The surface this binder covers, on a DUF1579 domain-containing protein from Comamonadaceae, runs from a phenylalanine-bearing loop, along a helix, to strands that mix aromatic and charged side chains. The binder is a 64-residue minibinder with two helices. All structures and outcomes here are computed predictions, not assay results.

Target sequence: MIRRRAILLSSLGTIGLPASGAAPGHVANEWHWIYGEWRSDAEMTMKNFAFQKRRLTPENRAKISALFGKMTYEISPEKLAIIYSFNDMRHREEYTFHVSRHTSSSVTLKFNGKDAPPEMTLYKGDGFCMVRAGDNFEYFKKVA

Starting binder: METEKEKKRKKKMKILMAYIDELEEILNKIAKAEGEKKKELVKKFKTLKFDAYEALNDYLNDDE

The two are predicted to dock like this:
């Protein structure tokens, strides 16, 4: 509940460069970089997630890291699949979406369907992306 | 005073750990479920995940 009201508008805080420089008659898809497979990476997430890292014992850090590393996004121009993986469990959901907003370093997706996420912003990194997780980010590595 | 701060922090960690355990349990249930039951469990998982992230943020945002 508090998370929804305290959500950071990081998509607005990213440098918002308009799509520019496309040649006439050949418009580059400026969010092409999101297409592919993105696997949640608990190590990267924990490295950057803890506001006060020094307050975590190794045991607590290991337990908290179990929140991450269980999700994969597969993104194509037409659809996004969310894959949850845990032990031998694998569950896939697919959603259609559209890009509602983008900058040079972020893409915001709106999904169709009542049970889909309301919207999701991917923030571009070098070989990874970030998706909001409360006041912090979950890090995803591109695997394909 | 420090005792109350420590009690509060320990309680927040305990709540967070319980959410993490519940998330893993519901993922196992999702693995066995089909159809509308599975969709219902996935919705519960998503809600629980948001609650776990909120509990984590509450724990991490305490003052030293």
């Amino acid at each position: 509940m508090i998370r929804r009201r305290a959500i950071l508008l990081s998509s607005l805080g990213t440098i918002g460069l308009p799509a520019s420089g496309a040649a006439p008659g050949h418009v580059a898809n400026e969010w092409h970089w999101i297409y592919g497979e993105w696997r949640s990476d608990a190590e990267m997430t924990m490295k950057n997630f803890a506001f006060q890292k020094r307050r975590l014992t190794p045991e607590n850090r290991a337990k908290i890291s179990a929140l991450f590393g269980k999700m994969t996004y597969e993104i194509s121009p037409e659809k996004l699949a969310i894959i949850y993986s845990f032990n031998d469990m694998r569950h896939r959901e697919e959603y259609t979406f559209h890009v509602s907003r983008h900058t040079s370093s972020s893409v915001t997706l709106k999904f169709n369907g009542k049970d889909a996420p309301p919207e999701m912003t991917l923030y571009k990194g070098d070989g990874f992306c970030m998706v909001r997780a409360g006041d912090n980010f979950e890090y995803f590595k591109k695997v394909a | 005073m420090e005792t109350e701060k420590e009690k509060k922090r320990k309680k927040k960690m305990k709540i967070l750990m319980a959410y993490i355990d519940e998330l893993e349990e519901i993922l196992n249930k999702i693995a066995k479920a089909e159809g509308e039951k599975k969709k219902e469990l996935v919705k519960k998982f998503k809600t629980l995940k948001f609650d776990a992230y909120e509990a984590l943020n509450d724990y991490l945002n305490d003052d030293e």

Each design makes a few swaps in the template, the best binder so far, and is compared with it. Swapped residues always belong to the binder.

## Design 1

Problem: In what direction, if any, would Leu16 to Met, Ala31 to Lys and Phe50 to Tyr move predicted binding?

Solution: Sharply downward. In helix 1, Met16 still meets the target's Ile64, but Lys31 only grazes the target's Met89, where alanine nestled. Position 50, in helix 2, has no steady contact either way. A long, charged lysine may suit that greasy spot poorly, though no swap is isolated.

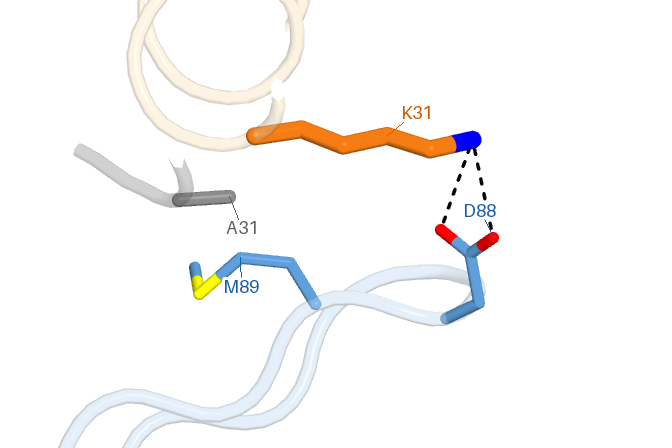
Ala31 to Lys near the target's Asp88 and Met89, with the old side chain gray, the new one orange and target residues blue. Only one of the repeated predictions is pictured each time, with dashes for its possible hydrogen bonds; the description keeps to bonds found in a majority of the models.

## Design 2

Problem: Are Leu60 to Arg and Asp62 to Ser likely to harm binding?

Solution: No, they are predicted to be neutral. Position 60, late in helix 2, trades nonpolar contact with the target's Phe49 for a hydrogen bond to its Asn136, perhaps an even exchange. Position 62, in the tail, stays unengaged.

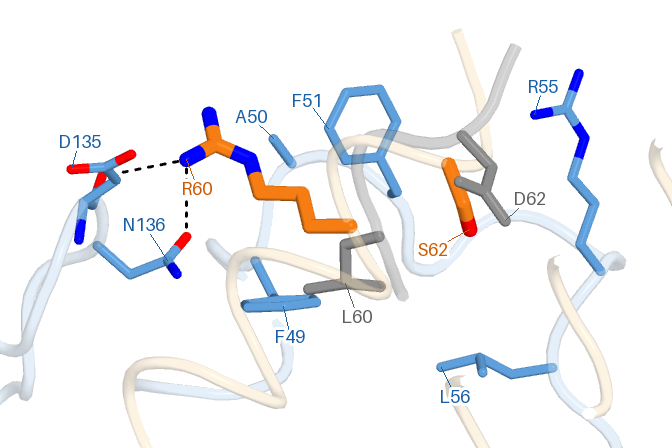
Leu60 to Arg and Asp62 to Ser, with the target's Phe49, Phe51 and Asn136.

## Design 3

Problem: With Met13 to Leu, Asp21 to Glu and Asp62 to Ser, is binding predicted to be tighter or looser?

Solution: Neither; it is about the same. In helix 1, Leu13 eases away from the target's Asn60, and Glu21 loses aspartate's salt bridge to the target's Lys63. Ser62 skims the target's Arg54. That bridge appears dispensable.

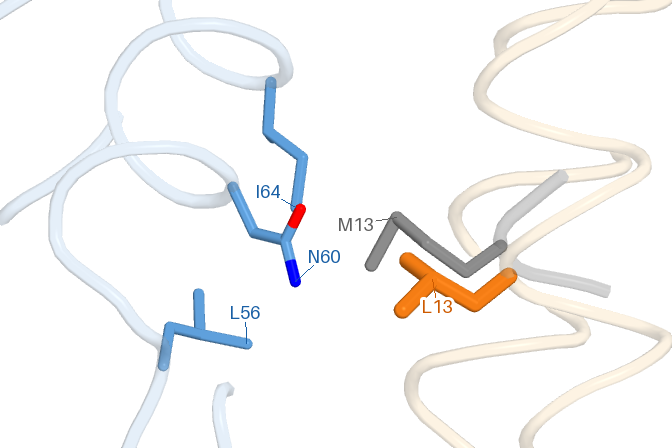
Met13 to Leu beside the target's Leu56, Asn60 and Ile64.

## Design 4

Problem: In the model, do Leu16 to Arg and Phe45 to Tyr tighten or loosen the complex?

Solution: They loosen it greatly. Leu16 lay against the target's Ile64, and Phe45, in helix 2, against its Tyr84. The variant cannot be placed reliably, so its contacts are unknown. Burying a charge beside isoleucine is a plausible cause.

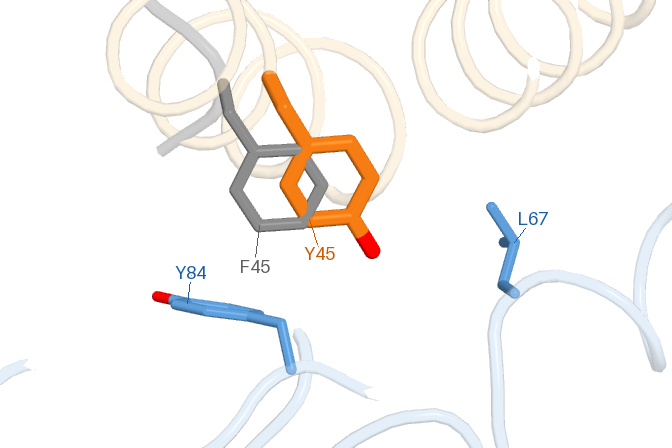
Phe45 to Tyr with the target's Leu67 and Tyr84.

## Design 5

Problem: Do Asp21 to Ser, Glu24 to Gln and Lys46 to Ile weaken or strengthen the predicted association?

Solution: They weaken it greatly. In helix 1, positions 21 and 24 let go of the target's Lys63 and Phe86. In helix 2, Ile46 rests on the target's Tyr84 but cannot replace lysine's salt bridge to its Glu93 or hydrogen bond to its Tyr95. Since design 3 tolerates losing the Lys63 bridge, suspicion falls more on positions 46 and 24.

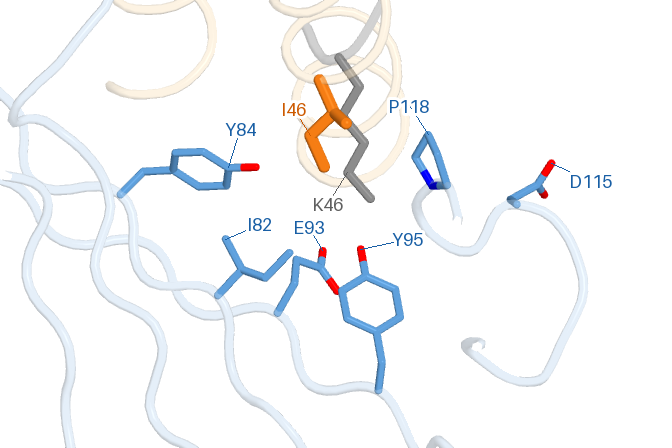
Lys46 to Ile among the target's Tyr84, Glu93 and Tyr95.

## Design 6

Problem: Which way, if any, would Ile30 to Thr, Val42 to Asn and Lys46 to Leu move predicted binding?

Solution: Downward. Thr30 in helix 1 keeps contact with the target's His91, while Asn42 in helix 2 shifts from that histidine to the target's Glu93. Leu46 reaches the target's Pro117 but forfeits both of lysine's polar links. Both declines involving position 46 suggest that Glu93 wants a positive partner.

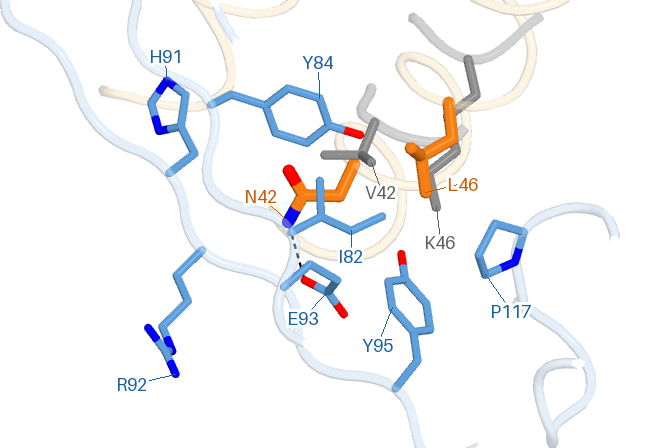
Lys46 to Leu and Val42 to Asn near the target's His91, Glu93 and Pro117.

## Design 7

Problem: Are Phe50 to Leu, Leu60 to Met and Glu64 to Asn likely to be harmful?

Solution: No, binding is expected to hold steady. Position 50 remains out of contact, and the terminal Asn64 only brushes the target's Lys53. Met60 moves from the target's Phe49 to its Phe51, exchanging one aromatic partner for another.

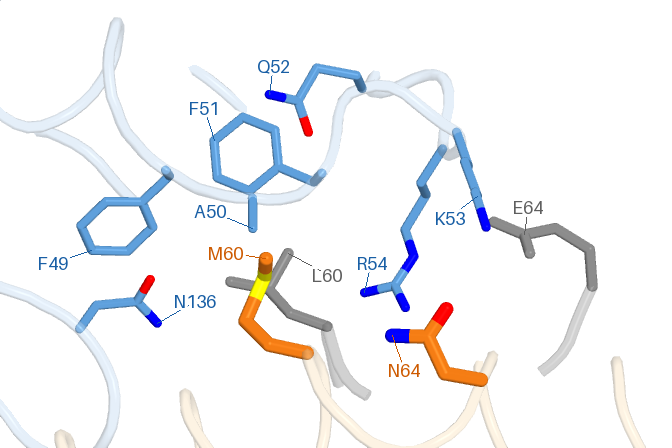
Leu60 to Met and Glu64 to Asn near the target's Phe49, Phe51 and Lys53.

## Design 8

Problem: With Leu27 to Ile and Phe45 to Tyr, does the modelled binder hold more tightly or more loosely?

Solution: Far more tightly, and this becomes the template. Ile27, in helix 1, keeps the target's Lys70 and Phe86 but releases its Met89. Tyr45 spans the target's Tyr84 and Phe86. The binder's Ile30 and Val42 also close on Phe86, and its Asn28 gains a hydrogen bond to the target's Asn87.

Enclosing that nonpolar ring may explain the gain, though neither swap is tested alone. Tyr45 also appears in design 4, which makes Arg16 the likelier problem there.

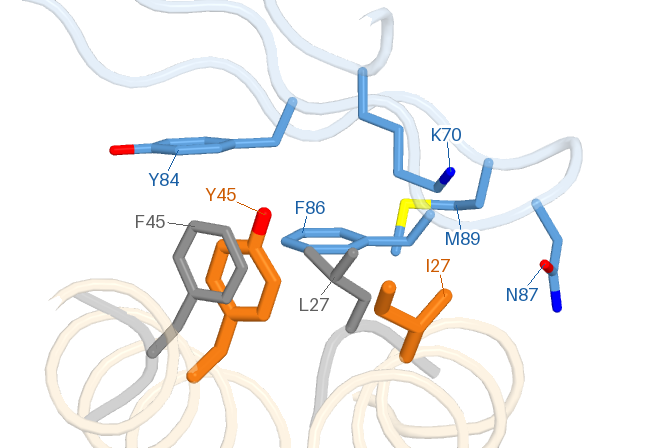
Leu27 to Ile and Phe45 to Tyr around the target's Lys70, Tyr84 and Phe86.

## Design 9

Problem: In the model, do Val42 to Ile and Asp62 to Val tighten or loosen the complex?

Solution: Neither; it is essentially unchanged. The slightly larger Ile42 meets the target's Phe86 and His91 as valine did, and position 62 still only skims the target's Arg54.

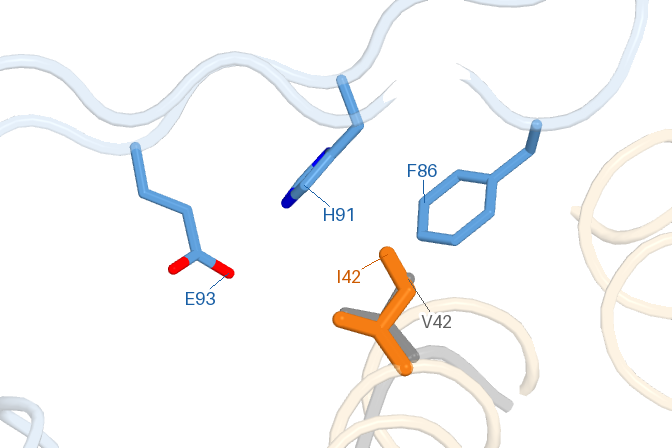
Val42 to Ile beside the target's Phe86, His91 and Glu93.

## Design 10

Problem: Do Val42 to Pro, Lys46 to Arg and Tyr53 to Leu, all in helix 2, weaken or strengthen the predicted association?

Solution: They do neither. Pro42 leaves the target's Phe86 for its Tyr84 and Glu93, keeping His91. Arg46 preserves the Glu93 salt bridge and adds hydrogen bonds to the target's Tyr84 and Asp115 backbone. Leu53 still meets the target's Phe68 and Ala133 but has no hydroxyl to bond with its Glu138. Gains and losses may cancel.

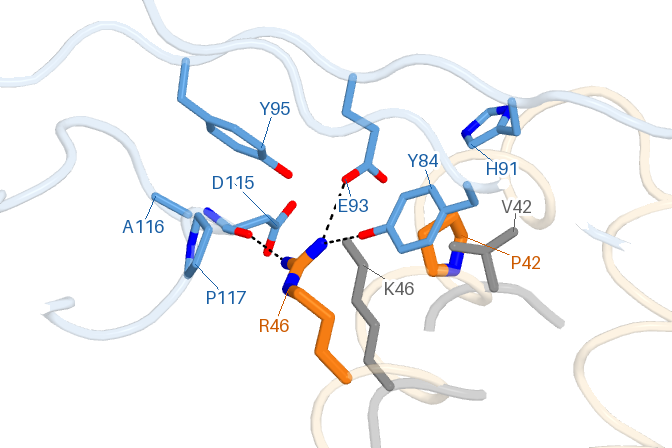
Lys46 to Arg and Val42 to Pro near the target's Tyr84, Glu93 and Asp115.

## Design 11

Problem: In what direction, if any, would Lys49 to Gln and Leu60 to Ala move predicted binding?

Solution: It stays put. Position 49, in helix 2, touches the target only lightly with either residue. Little Ala60 still reaches the target's Phe49 and Phe51, and its backbone forms a hydrogen bond to the target's Arg54, so bulk seems optional here.

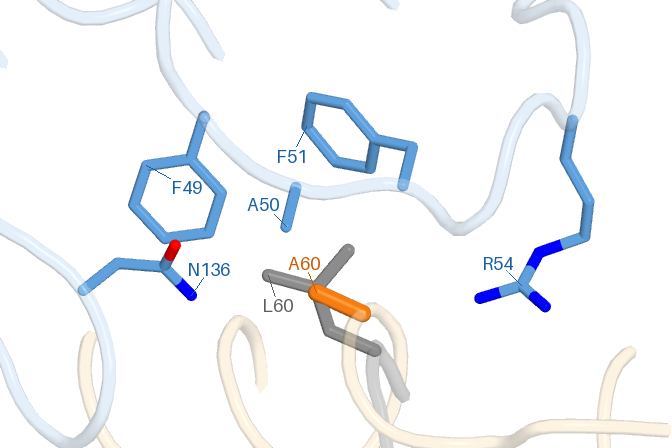
Leu60 to Ala beside the target's Phe49, Phe51 and Arg54.

## Design 12

Problem: Are Met13 to Leu and Tyr59 to Trp likely to harm binding?

Solution: No, the prediction is neutral. Position 13 remains marginal. In helix 2, Trp59 keeps tyrosine's hold on the target's Arg54 and spreads over its Phe51, Leu56 and Ile64. The contacts do not explain why this wider coverage earns nothing.

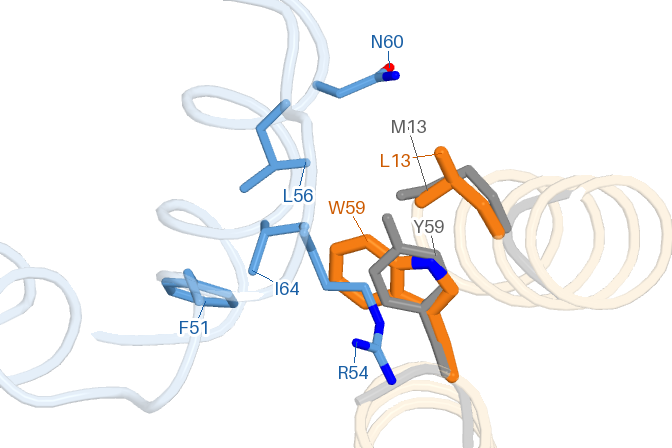
Tyr59 to Trp and Met13 to Leu near the target's Phe51, Arg54, Leu56 and Asn60.

## Design 13

Problem: With Asn28 to Asp and Ala52 to Gly, is binding predicted to be tighter or looser?

Solution: Looser, unfortunately. Asp28 keeps the hydrogen bond to the target's Asn87, and position 52 still grazes its Leu67. Further along helix 2, however, the binder's Asn57 and Asn61 lose hydrogen bonds to the target's Asp135. Glycine, a poor helix former, may unsettle this stretch, though the added charge could also contribute.

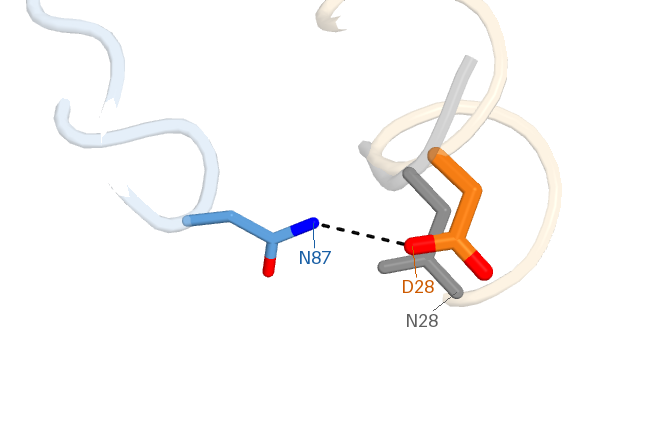
Asn28 to Asp beside the target's Asn87.

## Design 14

Problem: In the model, do Arg9 to Glu, Leu60 to Ile and Asp62 to Val tighten or loosen the complex?

Solution: They tighten it, and this becomes the template. Early in helix 1, Arg9 sat near the like-charged Arg54 of the target, and Glu9 forms a salt bridge with it instead. Ile60 keeps the target's Phe49 and Phe51, and Val62 stays peripheral. Charge reversal is the likeliest explanation, since other swaps at 60 and 62 come in neutral designs, but it is not isolated.

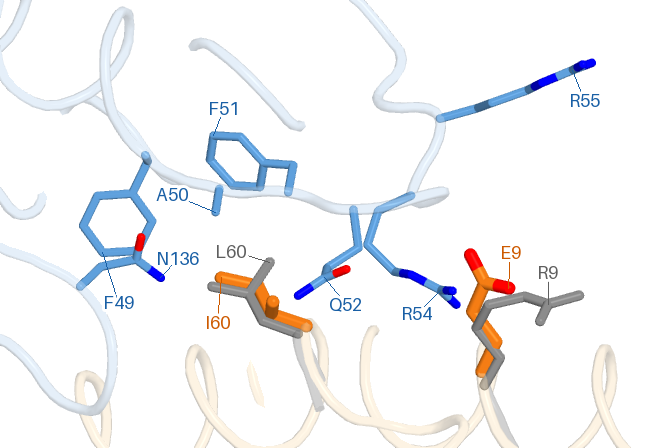
Leu60 to Ile and Arg9 to Glu near the target's Phe49, Phe51 and Arg54.

## Design 15

Problem: Do Met13 to Leu and Met17 to Asn weaken or strengthen the predicted association?

Solution: They do neither. Leu13 keeps contact with the target's Asn60. The shorter, polar Asn17 retains the target's Lys63 but drops its Asn60 and Ile64, so methionine's reach seems to add little.

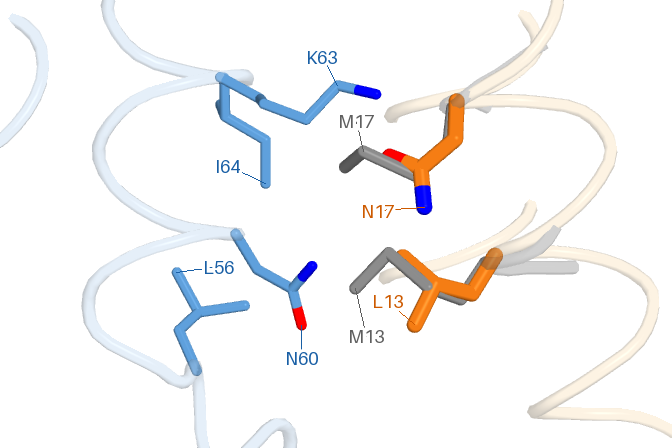
Met17 to Asn and Met13 to Leu facing the target's Asn60, Lys63 and Ile64.

## Design 16

Problem: Which way, if any, would Ile27 to Val, Val42 to Phe and Asn61 to Gln move predicted binding?

Solution: Downward. The smaller Val27 loses the target's Lys70, while Phe42 adds its Tyr84. Gln61, ending helix 2, keeps the hydrogen bond to the target's Asp135. The binder's Ile30 slips off the target's Phe86, and its Asn28 parts from the target's Asn87, suggesting that the size changes disturb the fit around that ring.

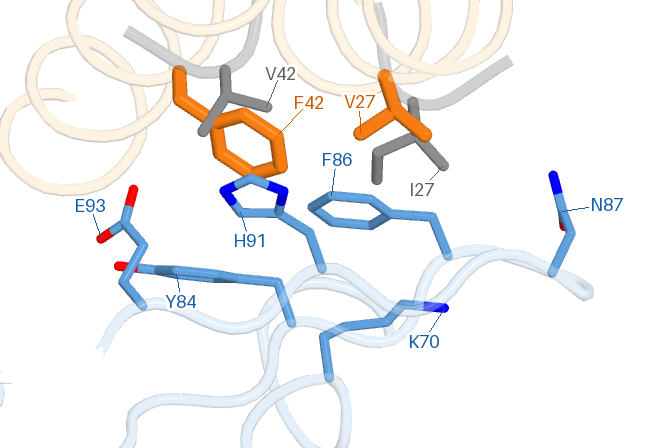
Val42 to Phe and Ile27 to Val around the target's Lys70, Tyr84 and Phe86.

## What this target wants

Design 14 is the best overall, with a confidently modelled interface and far better predicted binding than the start. It carries Arg9 to Glu, Leu27 to Ile, Phe45 to Tyr, Leu60 to Ile and Asp62 to Val.

Final binder: METEKEKKEKKKMKILMAYIDELEEIINKIAKAEGEKKKELVKKYKTLKFDAYEALNDYINVDE

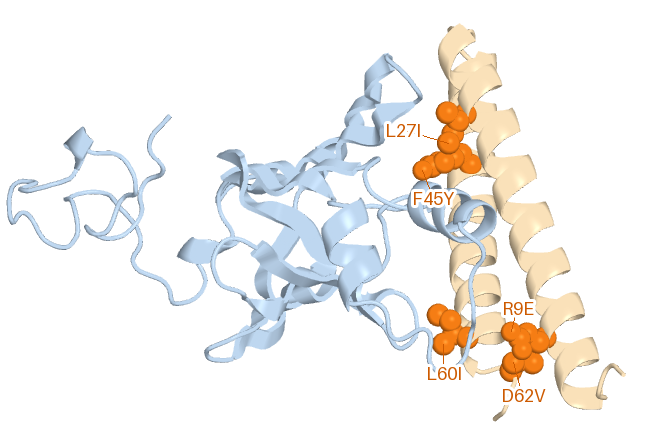
The final complex, with the target pale blue, the binder pale orange and side chains that differ from the start as orange spheres.

The predictions favor a snug cluster around the target's Phe86 and Tyr84, built from the binder's Ile27, Ile30, Tyr45 and Val or Ile at 42. They also favor matched charges, with Lys or Arg at 46 for the target's Glu93, and Glu at 9 for its Arg54.

The best model keeps the binder's Leu16 against the target's Ile64, Tyr53 on its Phe68 and Ala133, and Asn57 and Asn61 bonded to its Asp135. Binder positions 13, 17, 59, 60 and 62 look forgiving, and extra contact alone promises no gain.

Because the swaps come in groups, the cautions are inferences. The predictions argue against charge at 16, lysine at 31, a nonpolar residue at 46, glycine at 52 within helix 2, and shrinking 27 while enlarging 42.